A leucine on one of the target's helices, contacted by four residues of the starting binder, was the most distinctive feature of the site. The target was a transcriptional regulator from Nitrobacteraceae, possibly a single domain of it, and the binder was a 120-residue nanobody.

Target sequence: MVMDGKKPNIIERAIELAGGSEAALARATGLSQPLIHKAKNSGRAGPRLALAIHHFSNGKIPASEIRPDLWRRPQDVPPPAKQPEVAA

Starting nanobody: EVQLVESGGGLVQPGGSLRLSCTTSTSLSNIIRMGWYRQAPGKQRELVASIFGGGATDYADSMKGRFTISRDNARNTVFLEMNNLTTEDTAVYYCNALELKDIWDAYSYWGQGTQVTVSS

Backbone model:
């Protein structure tokens, strides 16, 4: 029986959405697995991981929810670096 | 809610190539992960490749170097380029999309599948 309805932290949720492993989030974000492991255990992300999660999720996991001290609103988050382009 | 339409399957000889397409009914900006899965007769469905909202890609180990996933955001379309096909690649290929409505509310959608048959 779930007594509290306890939710995973935002980093754990990002891991789930990337494919369920720290390695999957590392591949989705381009960041190191040790950095992700540390963030998972603390429930806190540095600014690079917060931005990467924001961009991997198209802003649906906004950096402003992860680091409200750095970004007040989702629209304050800078756009991602140039994406790979597929010729039509 | 989200509809996925696959195309590009067919019959091909070993060593051949095919390009699969998957077009979504919504903007890819609402989709945080697109993927291709396949299911051969008598086997479980398996991941082939994924592409994330940020553009990063991921491949099952057996597909690396032969298959390429890509996307065209303007056309709401994701592609799977398959090269050096073998009979073991014969399967129904499914497009999958993961829509994230908010941090805790996600939905998974599947296409109807497209048959790829590799036979001499």
């Amino acid at each position: 029986m779930v007594m509290d309805g306890k939710k995973p932290n935002i980093i754990e949720r990002a891991i789930e959405l990337a494919g369920g492993s720290e390695a999957a989030l590392a591949r989705a974000t381009g960041l190191s697995q040790p950095l992700i492991h540390k963030a998972k255990n603390s429930g806190r992300a540095g600014p690079r991981l917060a931005l990467a999660i924001h961009h991997f999720s198209n802003g649906k996991i906004p950096a402003s929810e992860i680091r409200p001290d750095l970004w007040r609103r989702p629209q304050d988050v800078p756009p991602p670096a140039k994406q790979p382009e597929v010729a039509a | 809610e989200v509809q996925l339409v696959e195309s590009g399957g067919g019959l091909v000889q070993p060593g051949g190539s095919l390009r699969l397409s998957c077009t979504t009914s919504t903007s890819l900006s609402n989709i945080i992960r697109m993927g291709w899965y396949r299911q051969a007769p008598g086997k479980q469905r398996e991941l082939v490749a994924s592409i994330f909202g940020g553009g990063a890609t991921d491949y099952a180990d057996s597909m690396k170097g032969r298959f390429t996933i890509s996307r065209d955001n303007a056309r709401n379309t994701v592609f799977l380029e398959m090269n050096n096909l073998t009979t073991e690649d014969t399967a129904v290929y499914y497009c999958n999309a993961l829509e994230l409505k908010d941090i805790w509310d996600a939905y998974s959608y599947w296409g109807q599948g497209t048959q790829v048959t590799v036979s001499s």

Residues were numbered sequentially along each chain, without an antibody numbering scheme. All structures and changes in binding came from computation, and none was checked by experiment.

At the start, the nanobody's CDR1 loop lay against target Leu17, Ser57 and Asn58. CDR2 met Ala18, Arg27, Ala28, His55 and Phe56, while CDR3 covered a surface including Ile10, Arg13, Leu17 and Pro62. Each design carried one or two replacements in the nanobody and was compared with the template, the best design up to that point.

## Design 1: N30D and I103E

With N30D and I103E, the modelled interface deteriorated sharply, and no reliable pose was found. In CDR1, Asn30 had only grazed target Lys60. In CDR3, Ile103 had packed against target Ile10, Ile61, Pro62 and Glu65, with a backbone hydrogen bond to Arg13. A carboxylate probably suited this largely nonpolar patch and its glutamate poorly, although the two replacements were not separated.

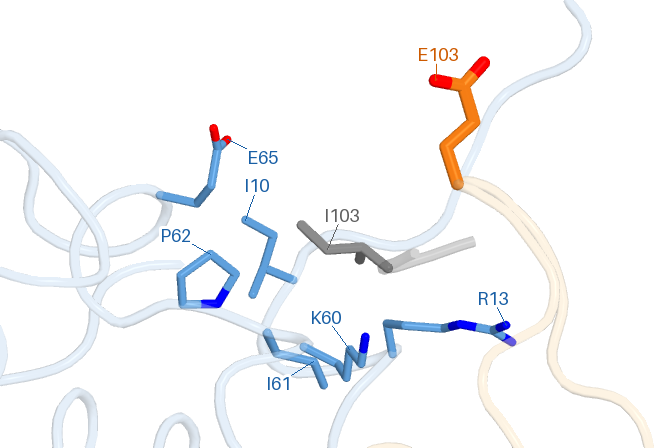
I103E laid onto the template pose near target Ile10, Pro62 and Glu65, with the old side chain gray, the new one orange and target residues blue. Here and below, any dashes link polar atoms that lie close in one sampled model; the description keeps to bonds found in a majority of the models.

## Design 2: A106I

A106I was predicted to bind far worse and could not be placed with confidence. Ala106 of CDR3 had made only slight contact with target Arg13 and Leu17. A bulky, branched side chain may have found too little room beside them.

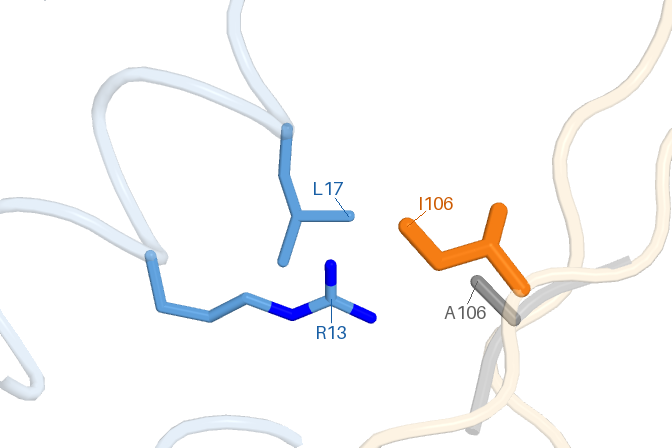
A106I superimposed on the template pose, with target Arg13 and Leu17.

## Design 3: D105I

The replacement D105I caused a large deterioration of the modelled interface, leaving the pose uncertain. Asp105 of CDR3 had scarcely touched target Arg13, so lost contacts explained little. A wholly nonpolar side chain may have been unsuitable in this part of the loop.

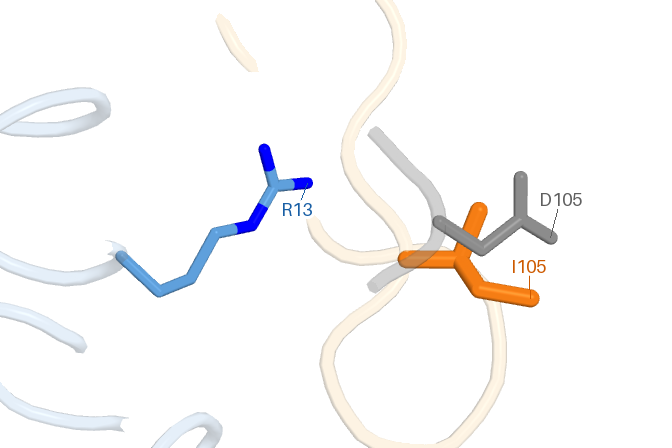
D105I beside target Arg13, overlaid on the template pose.

## Design 4: I32K and I103V

Together, I32K and I103V were predicted to bind much worse, with no dependable pose. Ile32 of CDR1 had rested on target Leu17 and Ser57, where lysine would bring a charge against a nonpolar side chain. Valine at binder position 103 would reach less far toward target Ile10 and Pro62. Either could have been responsible.

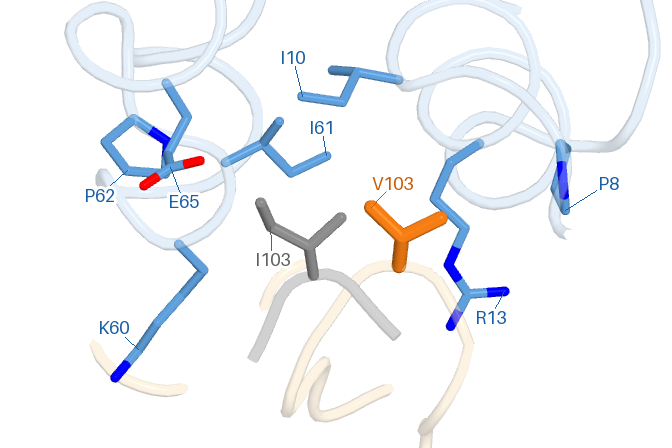
I103V on the template pose, with target residues including Ile10, Ile61 and Pro62.

## Design 5: G53A

G53A improved the modelled interface and became the template. Gly53 of CDR2 had formed a backbone hydrogen bond with target Phe56, whereas Ala53 packed against Ser57. Binder Gly54 took over the bond to Phe56, giving up its own to His55.

In CDR1, Ser29 moved its backbone hydrogen bond from target Asn58 to Lys60, Ile31 lost its bond to Asn58, and Ile32 gained contact with Ile61. The added methyl group apparently filled a small space and allowed both loops to settle differently.

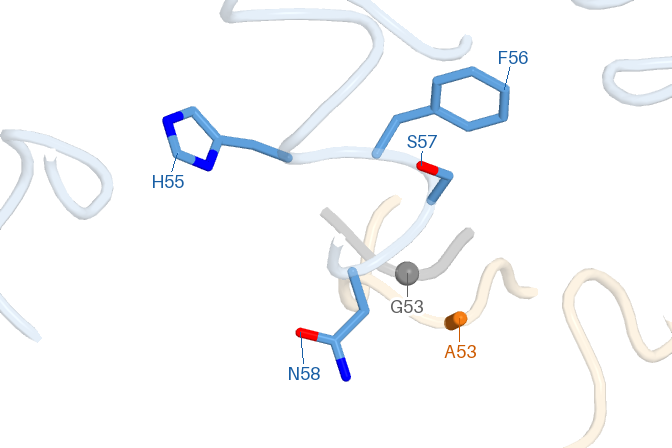
G53A with target His55, Phe56, Ser57 and Asn58.

## Design 6: L98W and I103Q

Predicted binding was far worse after L98W and I103Q, and the pose was unresolved. Leu98 of CDR3 had lightly touched target Leu17, where tryptophan may have been too large. Glutamine would put a polar amide where binder Ile103 had packed on target Ile10 and Pro62. Their effects could not be distinguished.

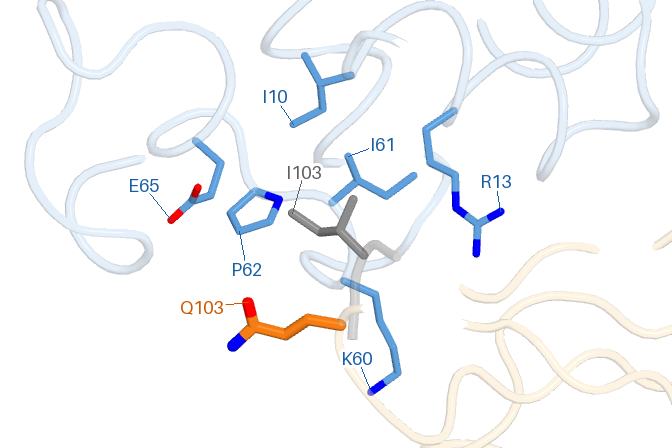
I103Q laid onto the template pose near target Ile10, Pro62 and Glu65.

## Design 7: R33F and A53L

R33F combined with A53L made the modelled interface deteriorate severely, and no credible pose emerged. Arg33 of CDR1 had donated a hydrogen bond to the backbone of target Leu17, which a phenylalanine side chain cannot do. Leucine may also have overfilled the space that binder Ala53 occupied against target Ser57.

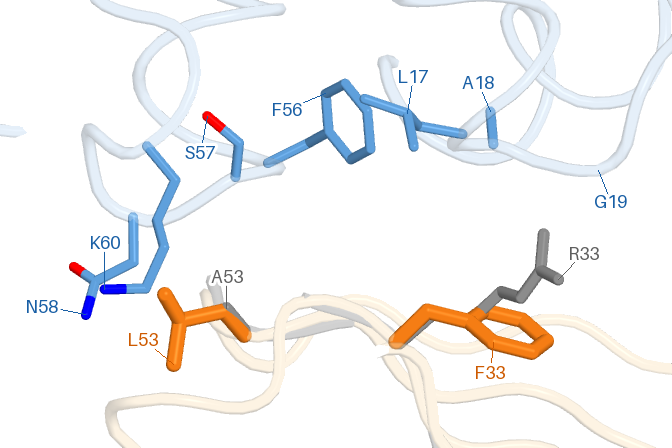
R33F and A53L overlaid on the template pose, with target residues including Leu17, Phe56 and Ser57.

## Design 8: S29R and D58A

The design carrying S29R and D58A was predicted to bind much worse and had no well-defined pose. Asp58 of CDR2 had packed against target Arg27 in a salt bridge, which alanine cannot form. Binder Ser29 had bonded through the backbone to target Lys60, which an arginine might repel. Both replacements plausibly worsened the charge match.

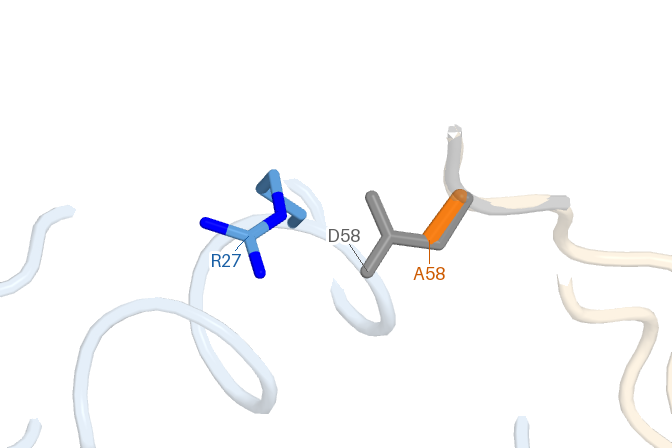
D58A opposite target Arg27, placed on the template pose.

## Design 9: L98F

With L98F alone, the modelled interface deteriorated greatly, and the placement became unreliable. Although binder Leu98 had only brushed target Leu17, both aromatic replacements there had now occurred in much poorer designs. This suggested that the position lacked room for a rigid ring.

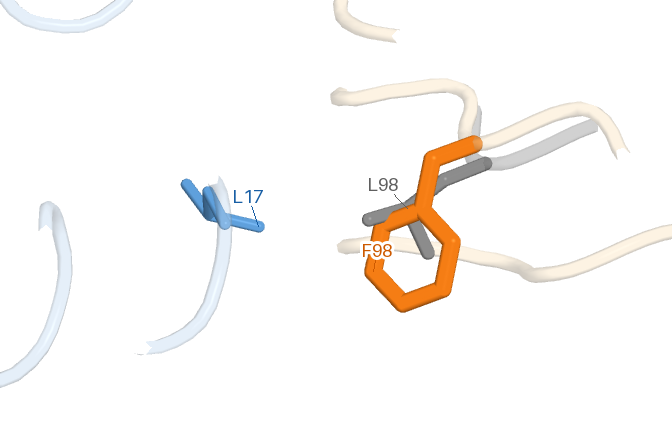
L98F next to target Leu17.

## Design 10: L100K and A106E

L100K with A106E was predicted to bind far worse, and no trustworthy pose was obtained. Leu100 of CDR3 had packed on target Leu17 and Lys60, so lysine would trade nonpolar packing for like charges side by side. Glutamate at binder position 106 might have paired with target Arg13, but any such benefit did not rescue the design.

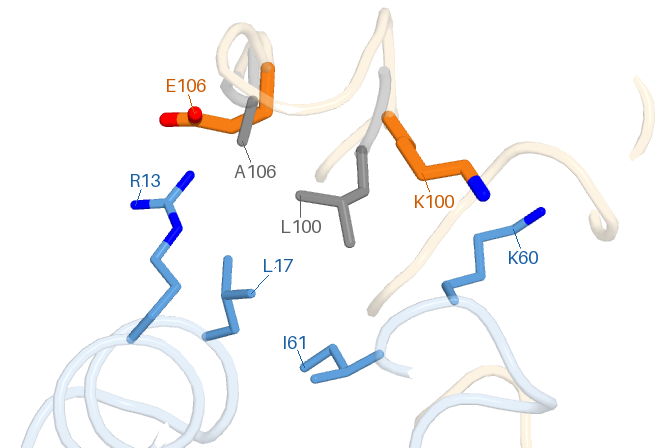
L100K and A106E on the template pose, with target Arg13, Leu17, Lys60 and Ile61.

## Design 11: N30H and F52N

A large deterioration of the modelled interface followed N30H and F52N, and the pose could not be established. Phe52 of CDR2 had covered target Ala18, Ala28 and Phe56, a nonpolar patch ill suited to a small amide. That loss seemed the likelier cause, since binder Asn30 had hardly contacted target Lys60.

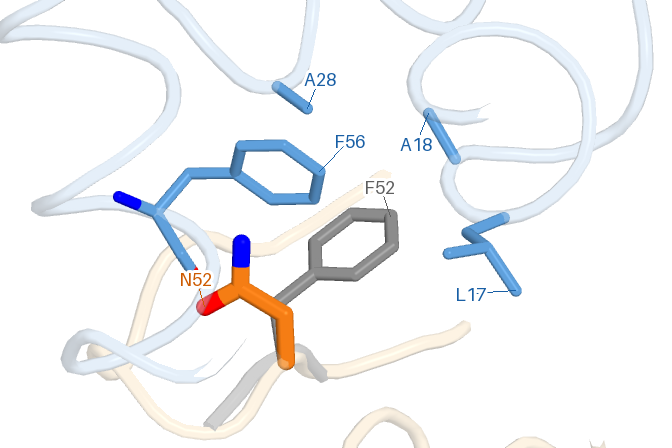
F52N superimposed on the template pose near target Ala18, Ala28 and Phe56.

## Design 12: F52W and A106E

F52W paired with A106E was predicted to bind much worse, without a convincing pose. Tryptophan remained aromatic but may have been too wide for the patch formed by target Ala18, Ala28 and Phe56. Because A106E, beside target Arg13, had also appeared in design 10, it could equally have been the cause.

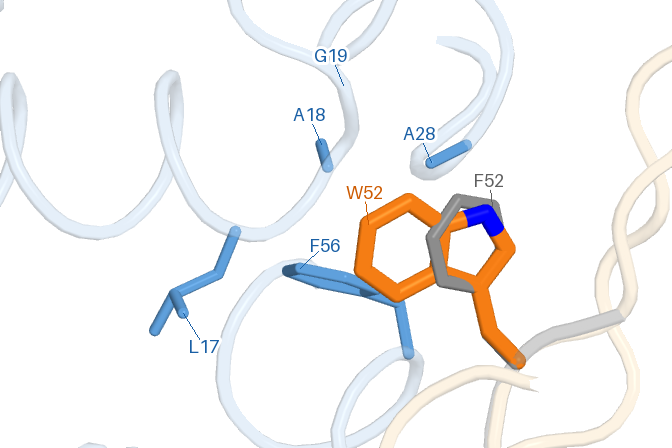
F52W laid onto the template pose, with target residues including Ala18, Ala28 and Phe56.

## Design 13: S29E and L100M

S29E and L100M gave a design predicted to bind worse, though less drastically than the preceding ones, and its pose was uncertain. Glutamate could in principle complement target Lys60, the partner of binder Ser29, and methionine could keep nonpolar contact with target Leu17. The earlier contacts offered no clear explanation.

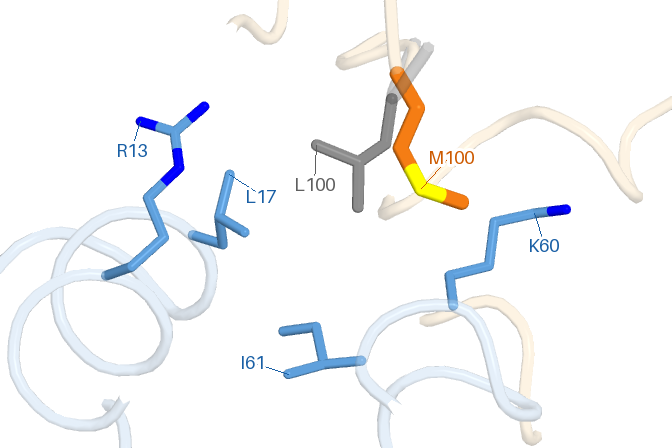
L100M overlaid on the template pose near target Leu17, Lys60 and Ile61.

## Design 14: G54A and D58N

After G54A and D58N, the modelled interface deteriorated markedly, and no firm pose remained. The hydrogen bond from binder Gly54 to target Phe56 may have required a backbone conformation that favors glycine. Asparagine kept the size of binder Asp58 but lacked the charge for a salt bridge with target Arg27.

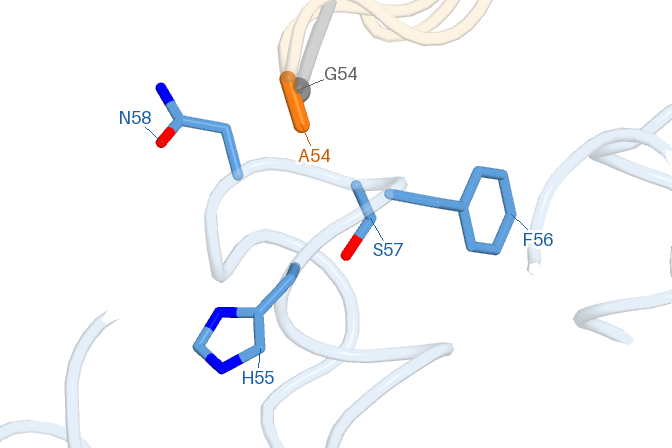
G54A on the template pose, with target His55, Phe56, Ser57 and Asn58.

## Design 15: N30D and A106S

The combination of N30D and A106S was predicted to bind better and became the template. Whereas binder Ala106 had merely grazed target Arg13 and Leu17, Ser106 formed a hydrogen bond to Arg13, its hydroxyl adding a polar partner with little bulk. Binder Trp104 also gained packing against target Lys7.

Binder Asp30, like the asparagine before it, made only marginal contact with target Lys60, though its charge may have helped. Neither replacement could be credited alone, but the tolerance of N30D here pointed to I103E as the main liability in design 1.

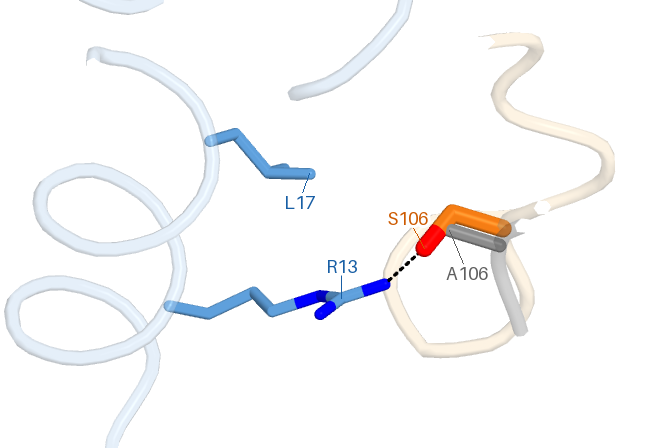
A106S with target Arg13 and Leu17.

## Design 16: D105T and Y107D

With D105T and Y107D, the modelled interface improved, and both were carried into the template. Binder Thr105 touched target Arg13 as lightly as aspartate had, and position 107 of CDR3 made no steady target contact before or after. The contacts did not explain the gain. Threonine, unlike the isoleucine of design 3, kept position 105 polar, while Asp107 preserved the loop's net charge.

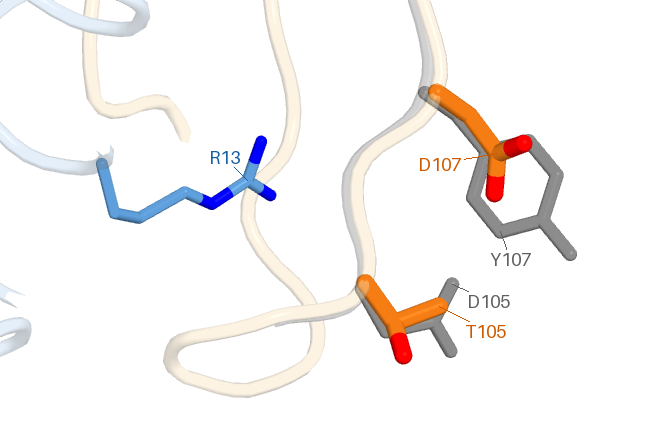
D105T and Y107D, shown with target Arg13.

## Design 17: F52D and D58A

F52D together with D58A was predicted to bind far worse and yielded no reliable pose. The pair removed two CDR2 contacts at once: the ring packed on target Ala18, Ala28 and Phe56, and the salt bridge to Arg27. Burying aspartate against that nonpolar patch would probably have been costly as well.

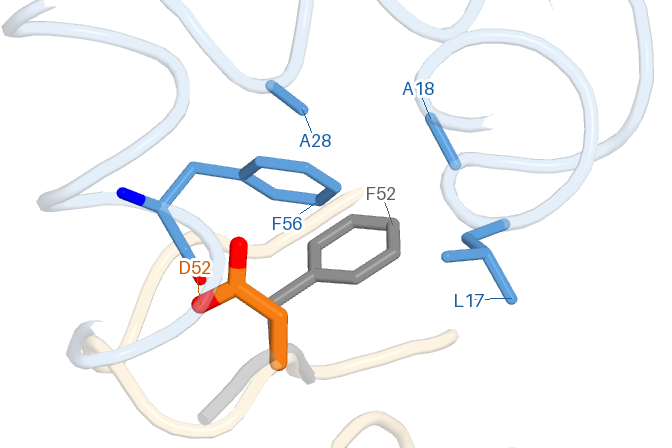
F52D placed on the template pose near target Ala18, Ala28 and Phe56.

## Design 18: D58H and T105D

The modelled interface deteriorated substantially with D58H and T105D. Binder His58 still packed on target Arg27, but a hydrogen bond replaced the salt bridge. Restored Asp105, like threonine, scarcely reached target Arg13.

Elsewhere, binder Ser29 shifted its backbone bond from target Lys60 to Asn58, Trp104 lost contact with Asn9, and Leu100 gained contact with Ile61. The missing charge pair was a plausible cause, although partly undoing design 16 may have contributed.

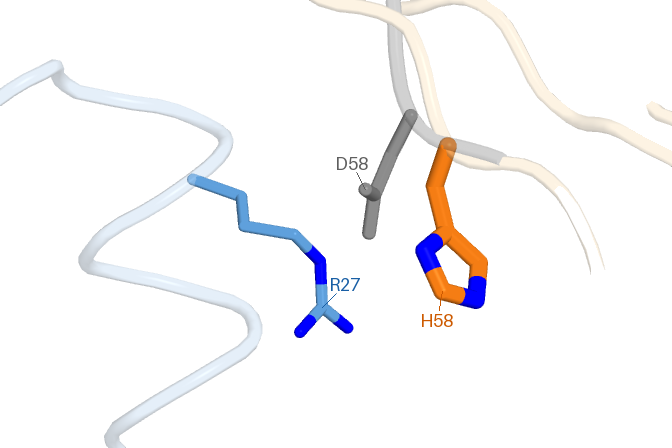
D58H facing target Arg27.

## Design 19: A56V and D102P

With A56V and D102P, predicted binding was much worse and the pose was left undetermined. Ala56 of CDR2 had packed against target Ala28, where valine may have been too bulky. Asp102 of CDR3 had only brushed target Arg13, but proline could have distorted the backbone leading into binder Ile103 and Trp104.

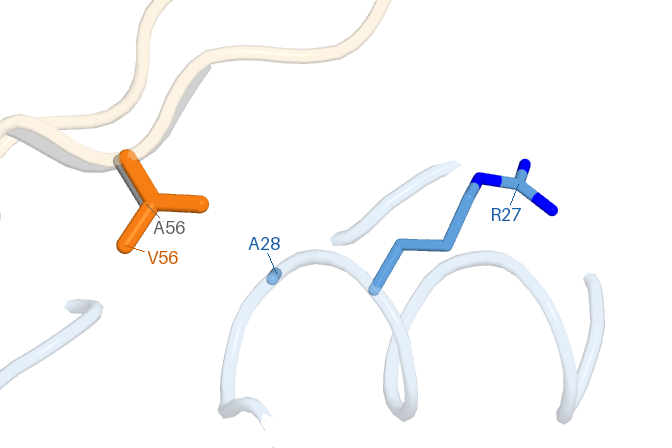
A56V laid onto the template pose, with target Arg27 and Ala28.

## Final design and features of the site

Design 16 was the best overall, carrying N30D, G53A, D105T, A106S and Y107D. It was predicted to bind far better than the starting nanobody, with moderate confidence in the modelled interface.

Final nanobody: EVQLVESGGGLVQPGGSLRLSCTTSTSLSDIIRMGWYRQAPGKQRELVASIFAGGATDYADSMKGRFTISRDNARNTVFLEMNNLTTEDTAVYYCNALELKDIWTSDSYWGQGTQVTVSS

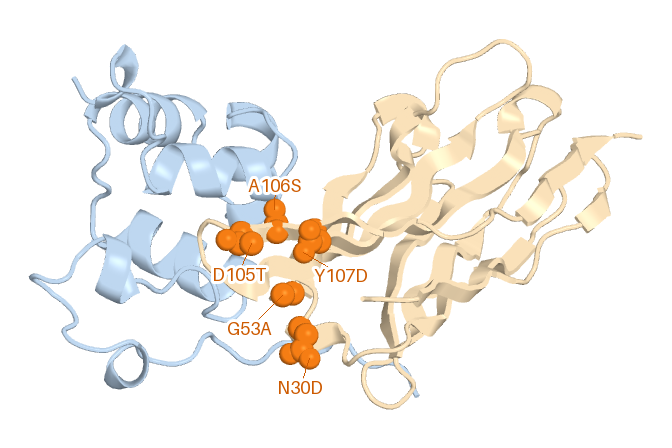
The whole final complex, with the target pale blue, the binder pale orange and the side chains that differ from the start as orange spheres.

The predictions favored closely fitting nonpolar side chains at the core: binder Ile32, Leu98 and Leu100 around target Leu17, Phe52 on Ala18, Ala28 and Phe56, and Ile103 with Trp104 near Ile10. Polar contacts completed the interface, with binder Asp58 pairing with target Arg27, Arg33 bonding to the Leu17 backbone, and Ser106 to Arg13. Small residues suited CDR2, namely alanine at 53 and 56 and glycine at 54, whose backbone bonded to target Phe56.

Single replacements argued most directly against an aromatic ring at binder position 98 and isoleucine at 105 or 106. On the weaker evidence of paired replacements, the predictions also favored keeping the negative charge at 58 and avoiding polar or charged side chains at 32, 52, 100 and 103.